Edits to a minibinder against a Rothia 2'-5' RNA ligase family protein

The starting design has 64 residues and lays two helices against a 2'-5' RNA ligase family protein from Rothia. All structures and binding outcomes here are computed, and none has been tested experimentally.

Target: MQRGRSEPREAGPDRSPTLGSGRCYLSVVLEVPEEVRRLVAAGGREPADGGVPAHITVFITERTSESDPGDQALLERVRAACAGVGPGPVRLRGAATFRPVSDVVYVRVAEGAERLRRLHRGCAAVLPDASPFDYHPHLTVAQGLEGAELDRVAAELADVEAVFDAVSLGVFTGDLSGWRRIGEIALRA

Starting design: SRREELEELLEEFREEYRDFSEEFRELFKENGGVSEAVIEIYYNEHFNEVYSLMKELGYIEDED

Modelled complex:
Amino acid sequence: MQRGRSEPREAGPDRSPTLGSGRCYLSVVLEVPEEVRRLVAAGGREPADGGVPAHITVFITERTSESDPGDQALLERVRAACAGVGPGPVRLRGAATFRPVSDVVYVRVAEGAERLRRLHRGCAAVLPDASPFDYHPHLTVAQGLEGAELDRVAAELADVEAVFDAVSLGVFTGDLSGWRRIGEIALRA
Amino acid sequence: SRREELEELLEEFREEYRDFSEEFRELFKENGGVSEAVIEIYYNEHFNEVYSLMKELGYIEDED
């Protein structure tokens, strides 16, 4: 199945001024509970002011000015898109990296990934879907670390495991100045 | 071959990401938290691409 590469590669983000433009985004996330956040905090990933708390991204998309219905309308679209998907457990298992491709440490979702994929597909059906790639839920622990520190964080969390219930999603909007929560959506079967 | 095409794409991404990561660390230092949001957006887009390529190439096990 072609999920990315039987055709010419789609252009990635441009390192030119486009990366720093005034673009705005919507993000739908599963926030992890405090105890899970502390368990993985050895990776040093805590949001600065204006960041999103430790989270598993469900859906992210650019907000375009042409047809942007505003924060509350977008929140209600997401709420409707998530209707029918109830709460359930998420199991996190072990950190991994993409060495040497990138300097990211992430934790795999061992249980609950299909619920997250259903939520992702729901969002993609009602919001602009800019990504041509399959969705792979994960918890980012660290990014942008220097090589030895990245390896240390990955090794410390290599066998980490945590379980929690996914009961709601956070919805954020953001631009280069940071992320702002615009709502929360309870998961209901 | 398909495998050769995927490996070439992964290599291109590795080089692009390295350059991007180095440049963004400098921008982040200069701008405080502002580039953090751009890094998050870029990261989410490229995570799925890299994961999918590595999985198809057999470097990542399929754990449904």

Binder helix 1 runs along the target loop from P100 to D103. Helix 2 reaches from the target's Y25 and W179, past T57 and I60, to F98, Y106 and H136. Each round is compared with the baseline, the best design so far.

Round 1. Binding after R2Q, L9F and D19E is predicted to be weaker. In helix 1, L9 rests against target R9, R2 grazes target Q2, and D19 has no regular partner. The variant cannot be placed reliably, leaving the cause open.

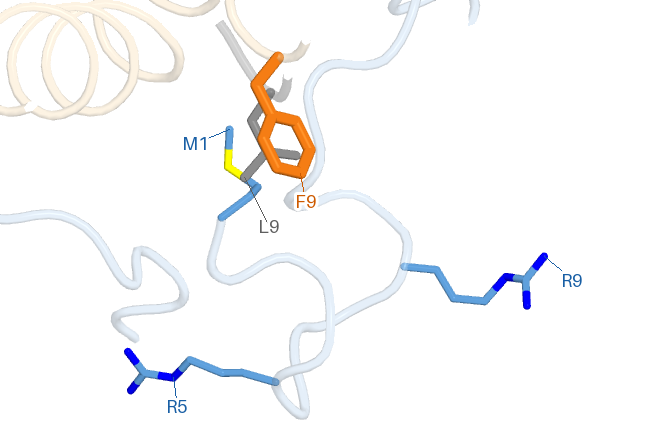
L9F near target M1, R5 and R9, with the old side chain gray, the new one orange and target residues blue. The close-ups each come from a single predicted structure, whose polar contacts are dashed; only those that persist from model to model count as bonds in the text.

Round 2. One would expect the F47H, Y51S variant to bind much more weakly than the baseline. Both original rings sit on target F98, with F47 also meeting Y106 and H138, and Y51 meeting H136. No dependable pose emerges; smaller, more polar replacements probably cover this aromatic patch poorly.

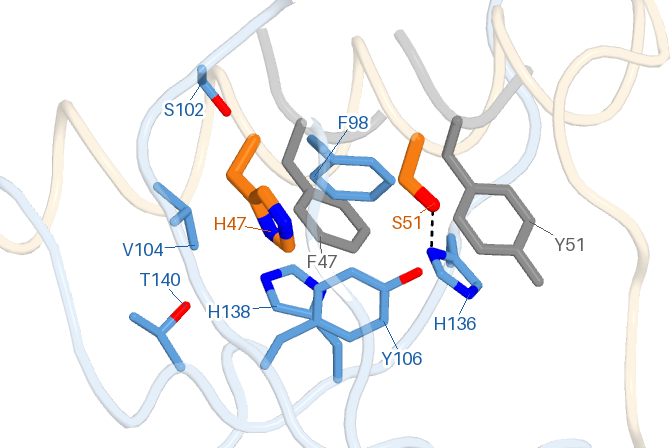
F47H and Y51S among target F98, Y106, H136 and H138.

Round 3. If L9Y, I41L and F47S are introduced, predicted binding suffers badly. Besides the F47 ring, the edits alter the contact with target R9 and the I41 packing against target Y25 and W179. Placement is uncertain, and losing the ring is only one plausible cause.

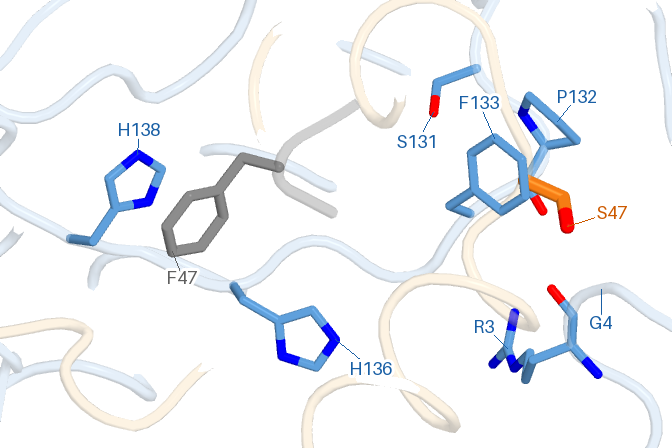
F47S near target F133, H136 and H138, with the variant overlaid on the earlier pose.

Round 4. The computed outcome for S21Y is a loss against the baseline. S21, in helix 1, has no lasting target contact and the tyrosine variant has no reliable pose, so contacts offer no explanation.

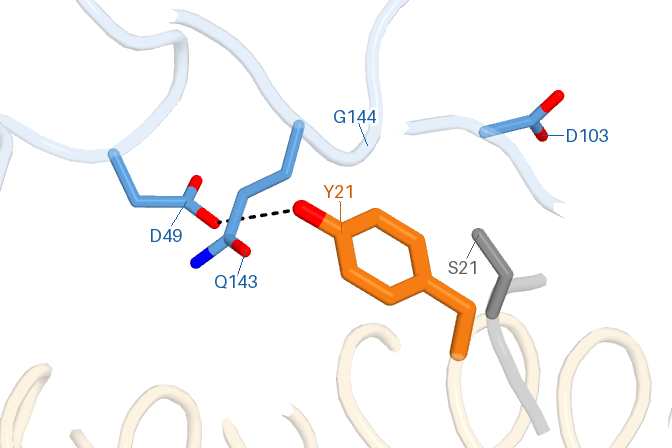
S21Y with target D49, D103, Q143 and G144.

Round 5. Once L6E and E63D are in the sequence, predicted affinity is lower. L6 in helix 1 has no target partner, while E63 in the tail lies against target R108. Aspartate keeps the charge with less reach, but the uncertain pose cannot show whether that matters.

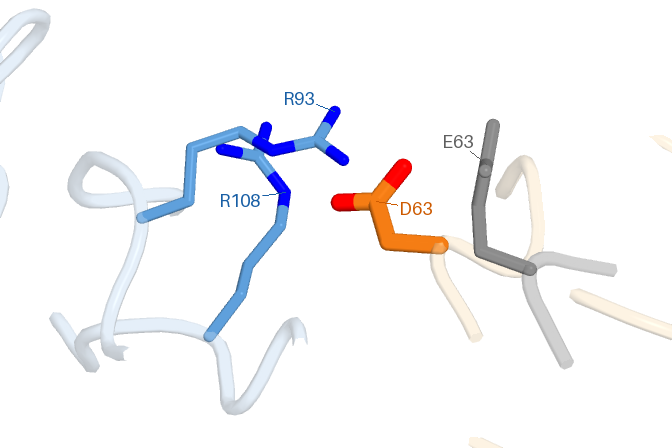
E63D beside target R93 and R108.

Round 6. Binding after R25Y, F47L and L53H is modelled as far weaker, with no trustworthy placement. The binder gives up the R25 charge that pairs with target D103, along with the F47 ring; L53 has no steady contact. Every variant lacking F47 fares badly, suggesting a need for the ring, although each carries other edits.

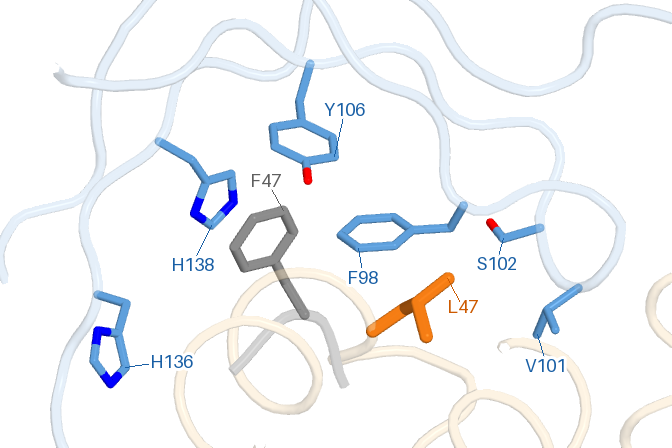
F47L among target F98, Y106, H136 and H138.

Round 7. The L10F variant is expected to bind more weakly than the baseline. L10 in helix 1 nestles against target V101. A rigid, larger ring may fit there less well, though no reliable pose confirms this.

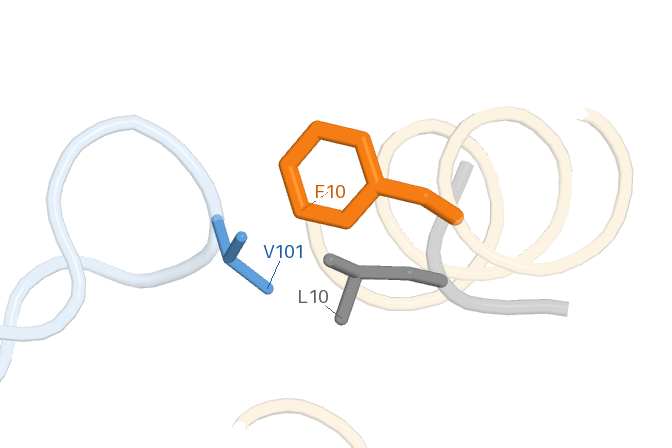
L10F near target V101, with the variant overlaid on the earlier pose.

Round 8. With Y17E and N44E introduced, the prediction is a large improvement, and this variant becomes the baseline. Y17 lies against target S102 and D103 and hydrogen-bonds to the latter; E17 bonds to S102 and the D103 backbone, despite the nearby like charge. E44 stays against target T57 and I60 but lacks the asparagine's hydrogen bond to T57. The binder shifts, bringing its S35 and A37 onto the target loop at S177 and G178. Neither edit can be credited alone.

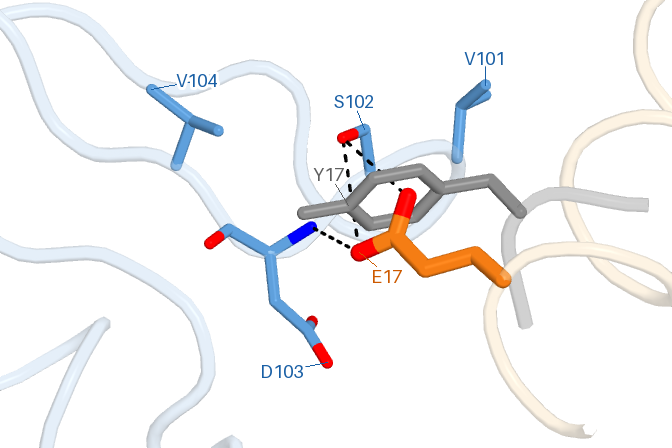
Y17E beside target V101, S102, D103 and V104.

Round 9. The predicted outcome for F20L and V50M is a loss. L20 newly touches target P17, and M50 extends beyond target F98 to V101 and S102. The pose moves, however, and binder S35 loses its hydrogen bond to the target G178 backbone, which may outweigh the added packing.

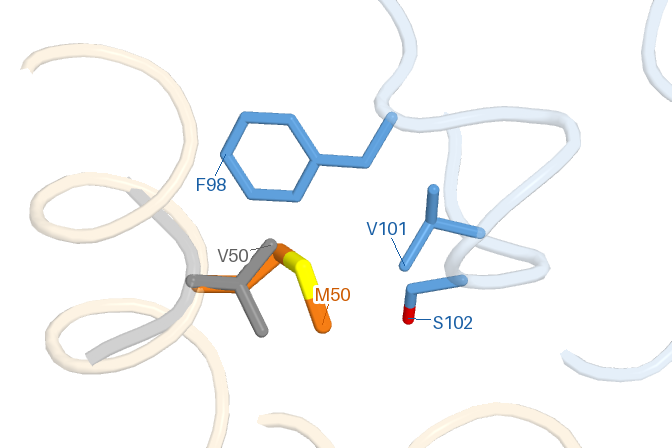
V50M with target F98, V101 and S102.

Round 10. Once I41F, V50N and Y51W are present, modelled affinity is much lower. F41 keeps target Y25 but trades W179 for I60 and T61. N50 sets a polar amide against target F98, while W51 adds contact with Y106 and a hydrogen bond to H136. Bulk at 41 or polarity at 50 could be responsible.

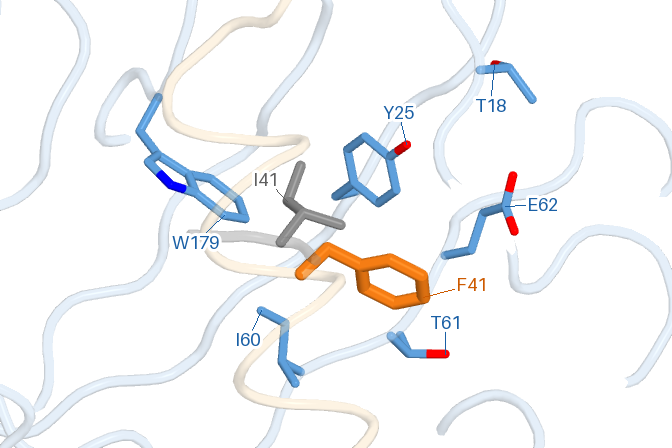
I41F among target Y25, I60, T61 and W179.

Round 11. Binding after Y42K is predicted to be weaker. This helix 2 tyrosine only brushes target T18, and lysine finds no partner. The effect may be indirect: the binder shifts, its E40 loses a hydrogen bond to target W179, and its Y43 leaves target V104.

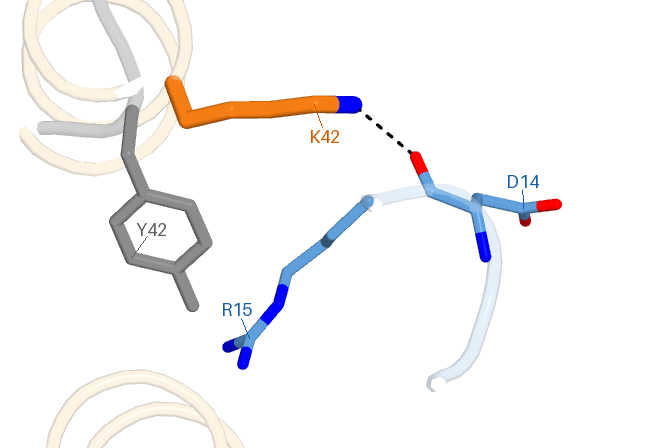
Y42K with target D14 and R15.

Round 12. One would expect the A37P, N48Q variant to bind less tightly. P37 adds target Y25, G174 and D175 to the alanine's contacts with G178 and W179, and Q48 retains the bond to the target H136 backbone. Binder S35, though, loses its hydrogen bonds to the backbone of target L176 and G178, a possible cost.

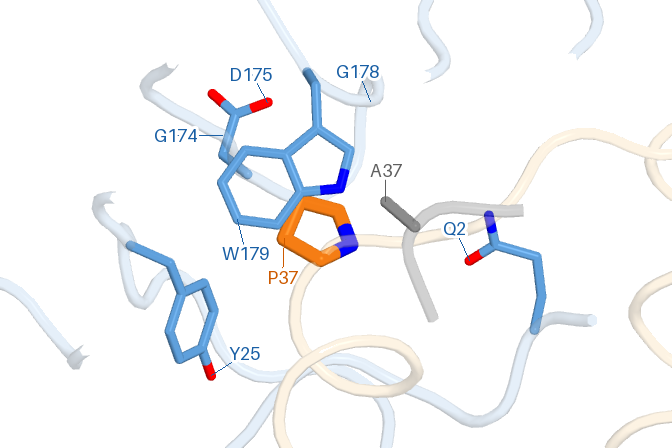
A37P among target Y25, G174, D175, G178 and W179.

Round 13. If E36K, V38S and M54F are introduced, the computed verdict is severe impairment, with no settled pose. E36 forms a salt bridge with target R45, which lysine would repel. Serine offers less nonpolar surface than V38 presents to target L19 and L176, and phenylalanine changes the M54 contact with target F98. Any of these could contribute.

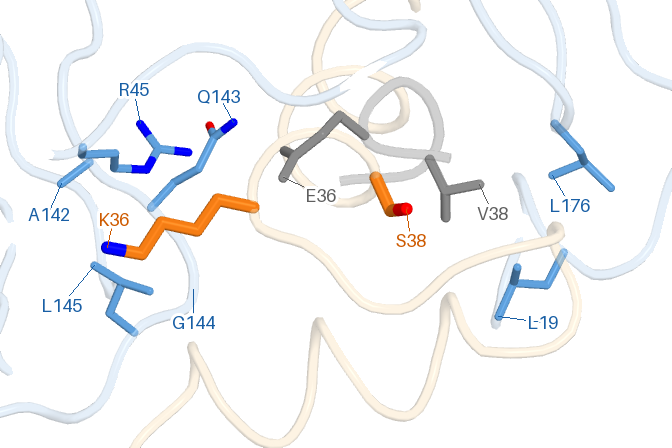
E36K and V38S near target L19, R45 and L176, with the variant overlaid on the earlier pose.

Round 14. For E44Y and E63Q, the predicted outcome is a heavy loss. Y44 meets target T57 and I60 as glutamate does, and Q63 gains contact with target R108. Yet the binder moves, losing the bond from E40 to target W179 and the contact of F47 with target V104. The bulky ring may displace helix 2.

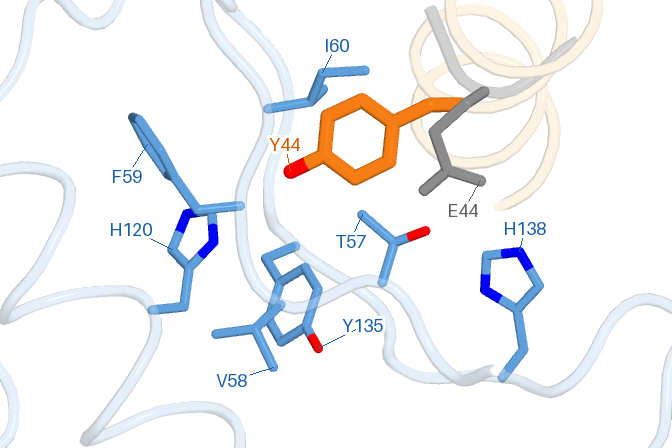
E44Y near target T57, I60, Y135 and H138.

Round 15. Once E40F is in the sequence, expected affinity is far lower. The glutamate hydrogen-bonds to target W179, whereas phenylalanine can only lean on W179 and H55. A new salt bridge from binder E63 to target R93 does not compensate, suggesting that position 40 needs a hydrogen-bond acceptor.

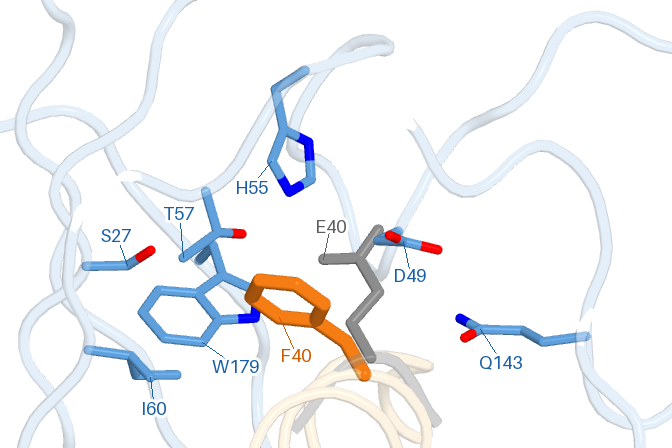
E40F among target H55, T57, I60 and W179.

Round 16. Binding after F13V is predicted to be stronger, and the edit joins the baseline. In helix 1, F13 by now only skims target M1, and valine makes similarly faint contact with target V101. These contacts do not explain the gain.

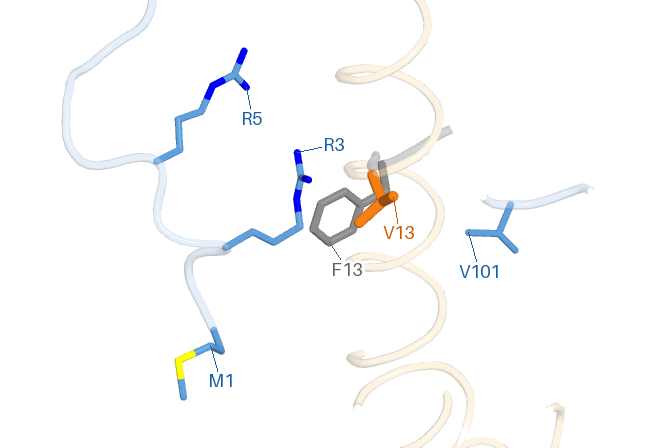
F13V with target M1, R3, R5 and V101.

Round 17. The I41V, Y42K, D64N variant is expected to bind more tightly, and all three edits carry forward. The smaller V41 keeps target Y25 and W179 and adds I60 as the pose shifts. N64 hydrogen-bonds to target R117, whereas the aspartate merely grazes A110. K42 has no steady partner and is unfavorable alone in round 11, so the benefit probably comes from the other edits.

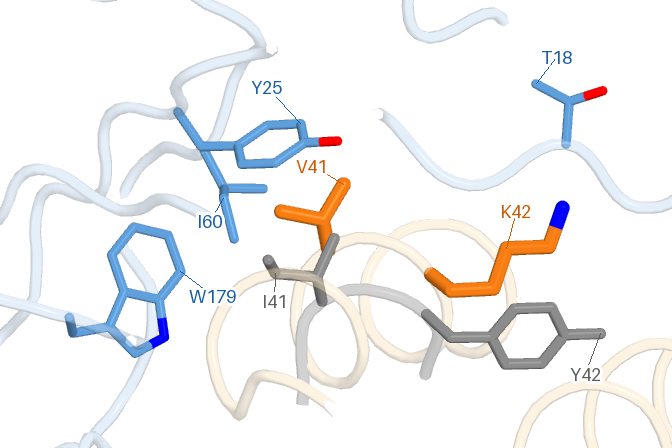
I41V and Y42K with target T18, Y25, I60 and W179.

Round 18. If A37P is introduced alone, predicted binding is greatly impaired. Proline adds target Y25 and D175 to the alanine's contacts, but the binder shifts, breaking hydrogen bonds from S35 to the target D175 backbone and from E17 to target S102. As in round 12, proline seems to unseat the start of helix 2.

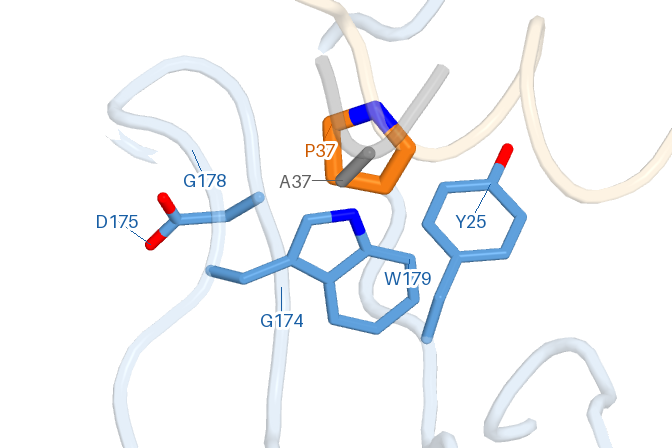
A37P against target Y25, G174, D175, G178 and W179.

The best design carries F13V, Y17E, I41V, Y42K, N44E and D64N. Its interface is confidently modelled, and its predicted binding is far better than that of the start.

Final design: SRREELEELLEEVREEERDFSEEFRELFKENGGVSEAVIEVKYEEHFNEVYSLMKELGYIEDEN

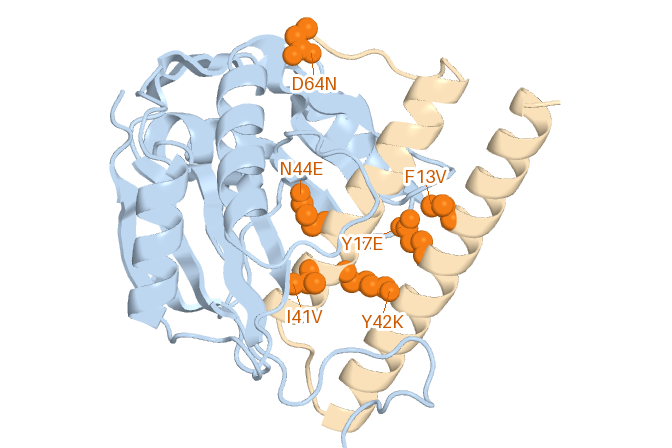
The final complex, with the target pale blue, the binder pale orange and side chains that differ from the start as orange spheres.

For this target, the predictions favor an interface carried by helix 2. Binder F47 and Y51, with nonpolar V50 and M54, cover the aromatic patch around target F98. E40 supplies an acceptor for target H55, T57 and W179, while a small A37 and compact V41 fit against W179 and S35 bonds to the nearby target backbone. Glutamates at binder 17 and 44, tested together, suit the target's S102 loop and T57/I60 surface. Binder L10 rests on target V101, and the tail's E63 and N64 meet target arginines.

The predictions disfavor proline at binder 37, phenylalanine at 10 or 40 and, less certainly, rings at 41 or 44, lysine at 36 and replacement of F47. Extra packing tends not to pay when it costs hydrogen bonds elsewhere.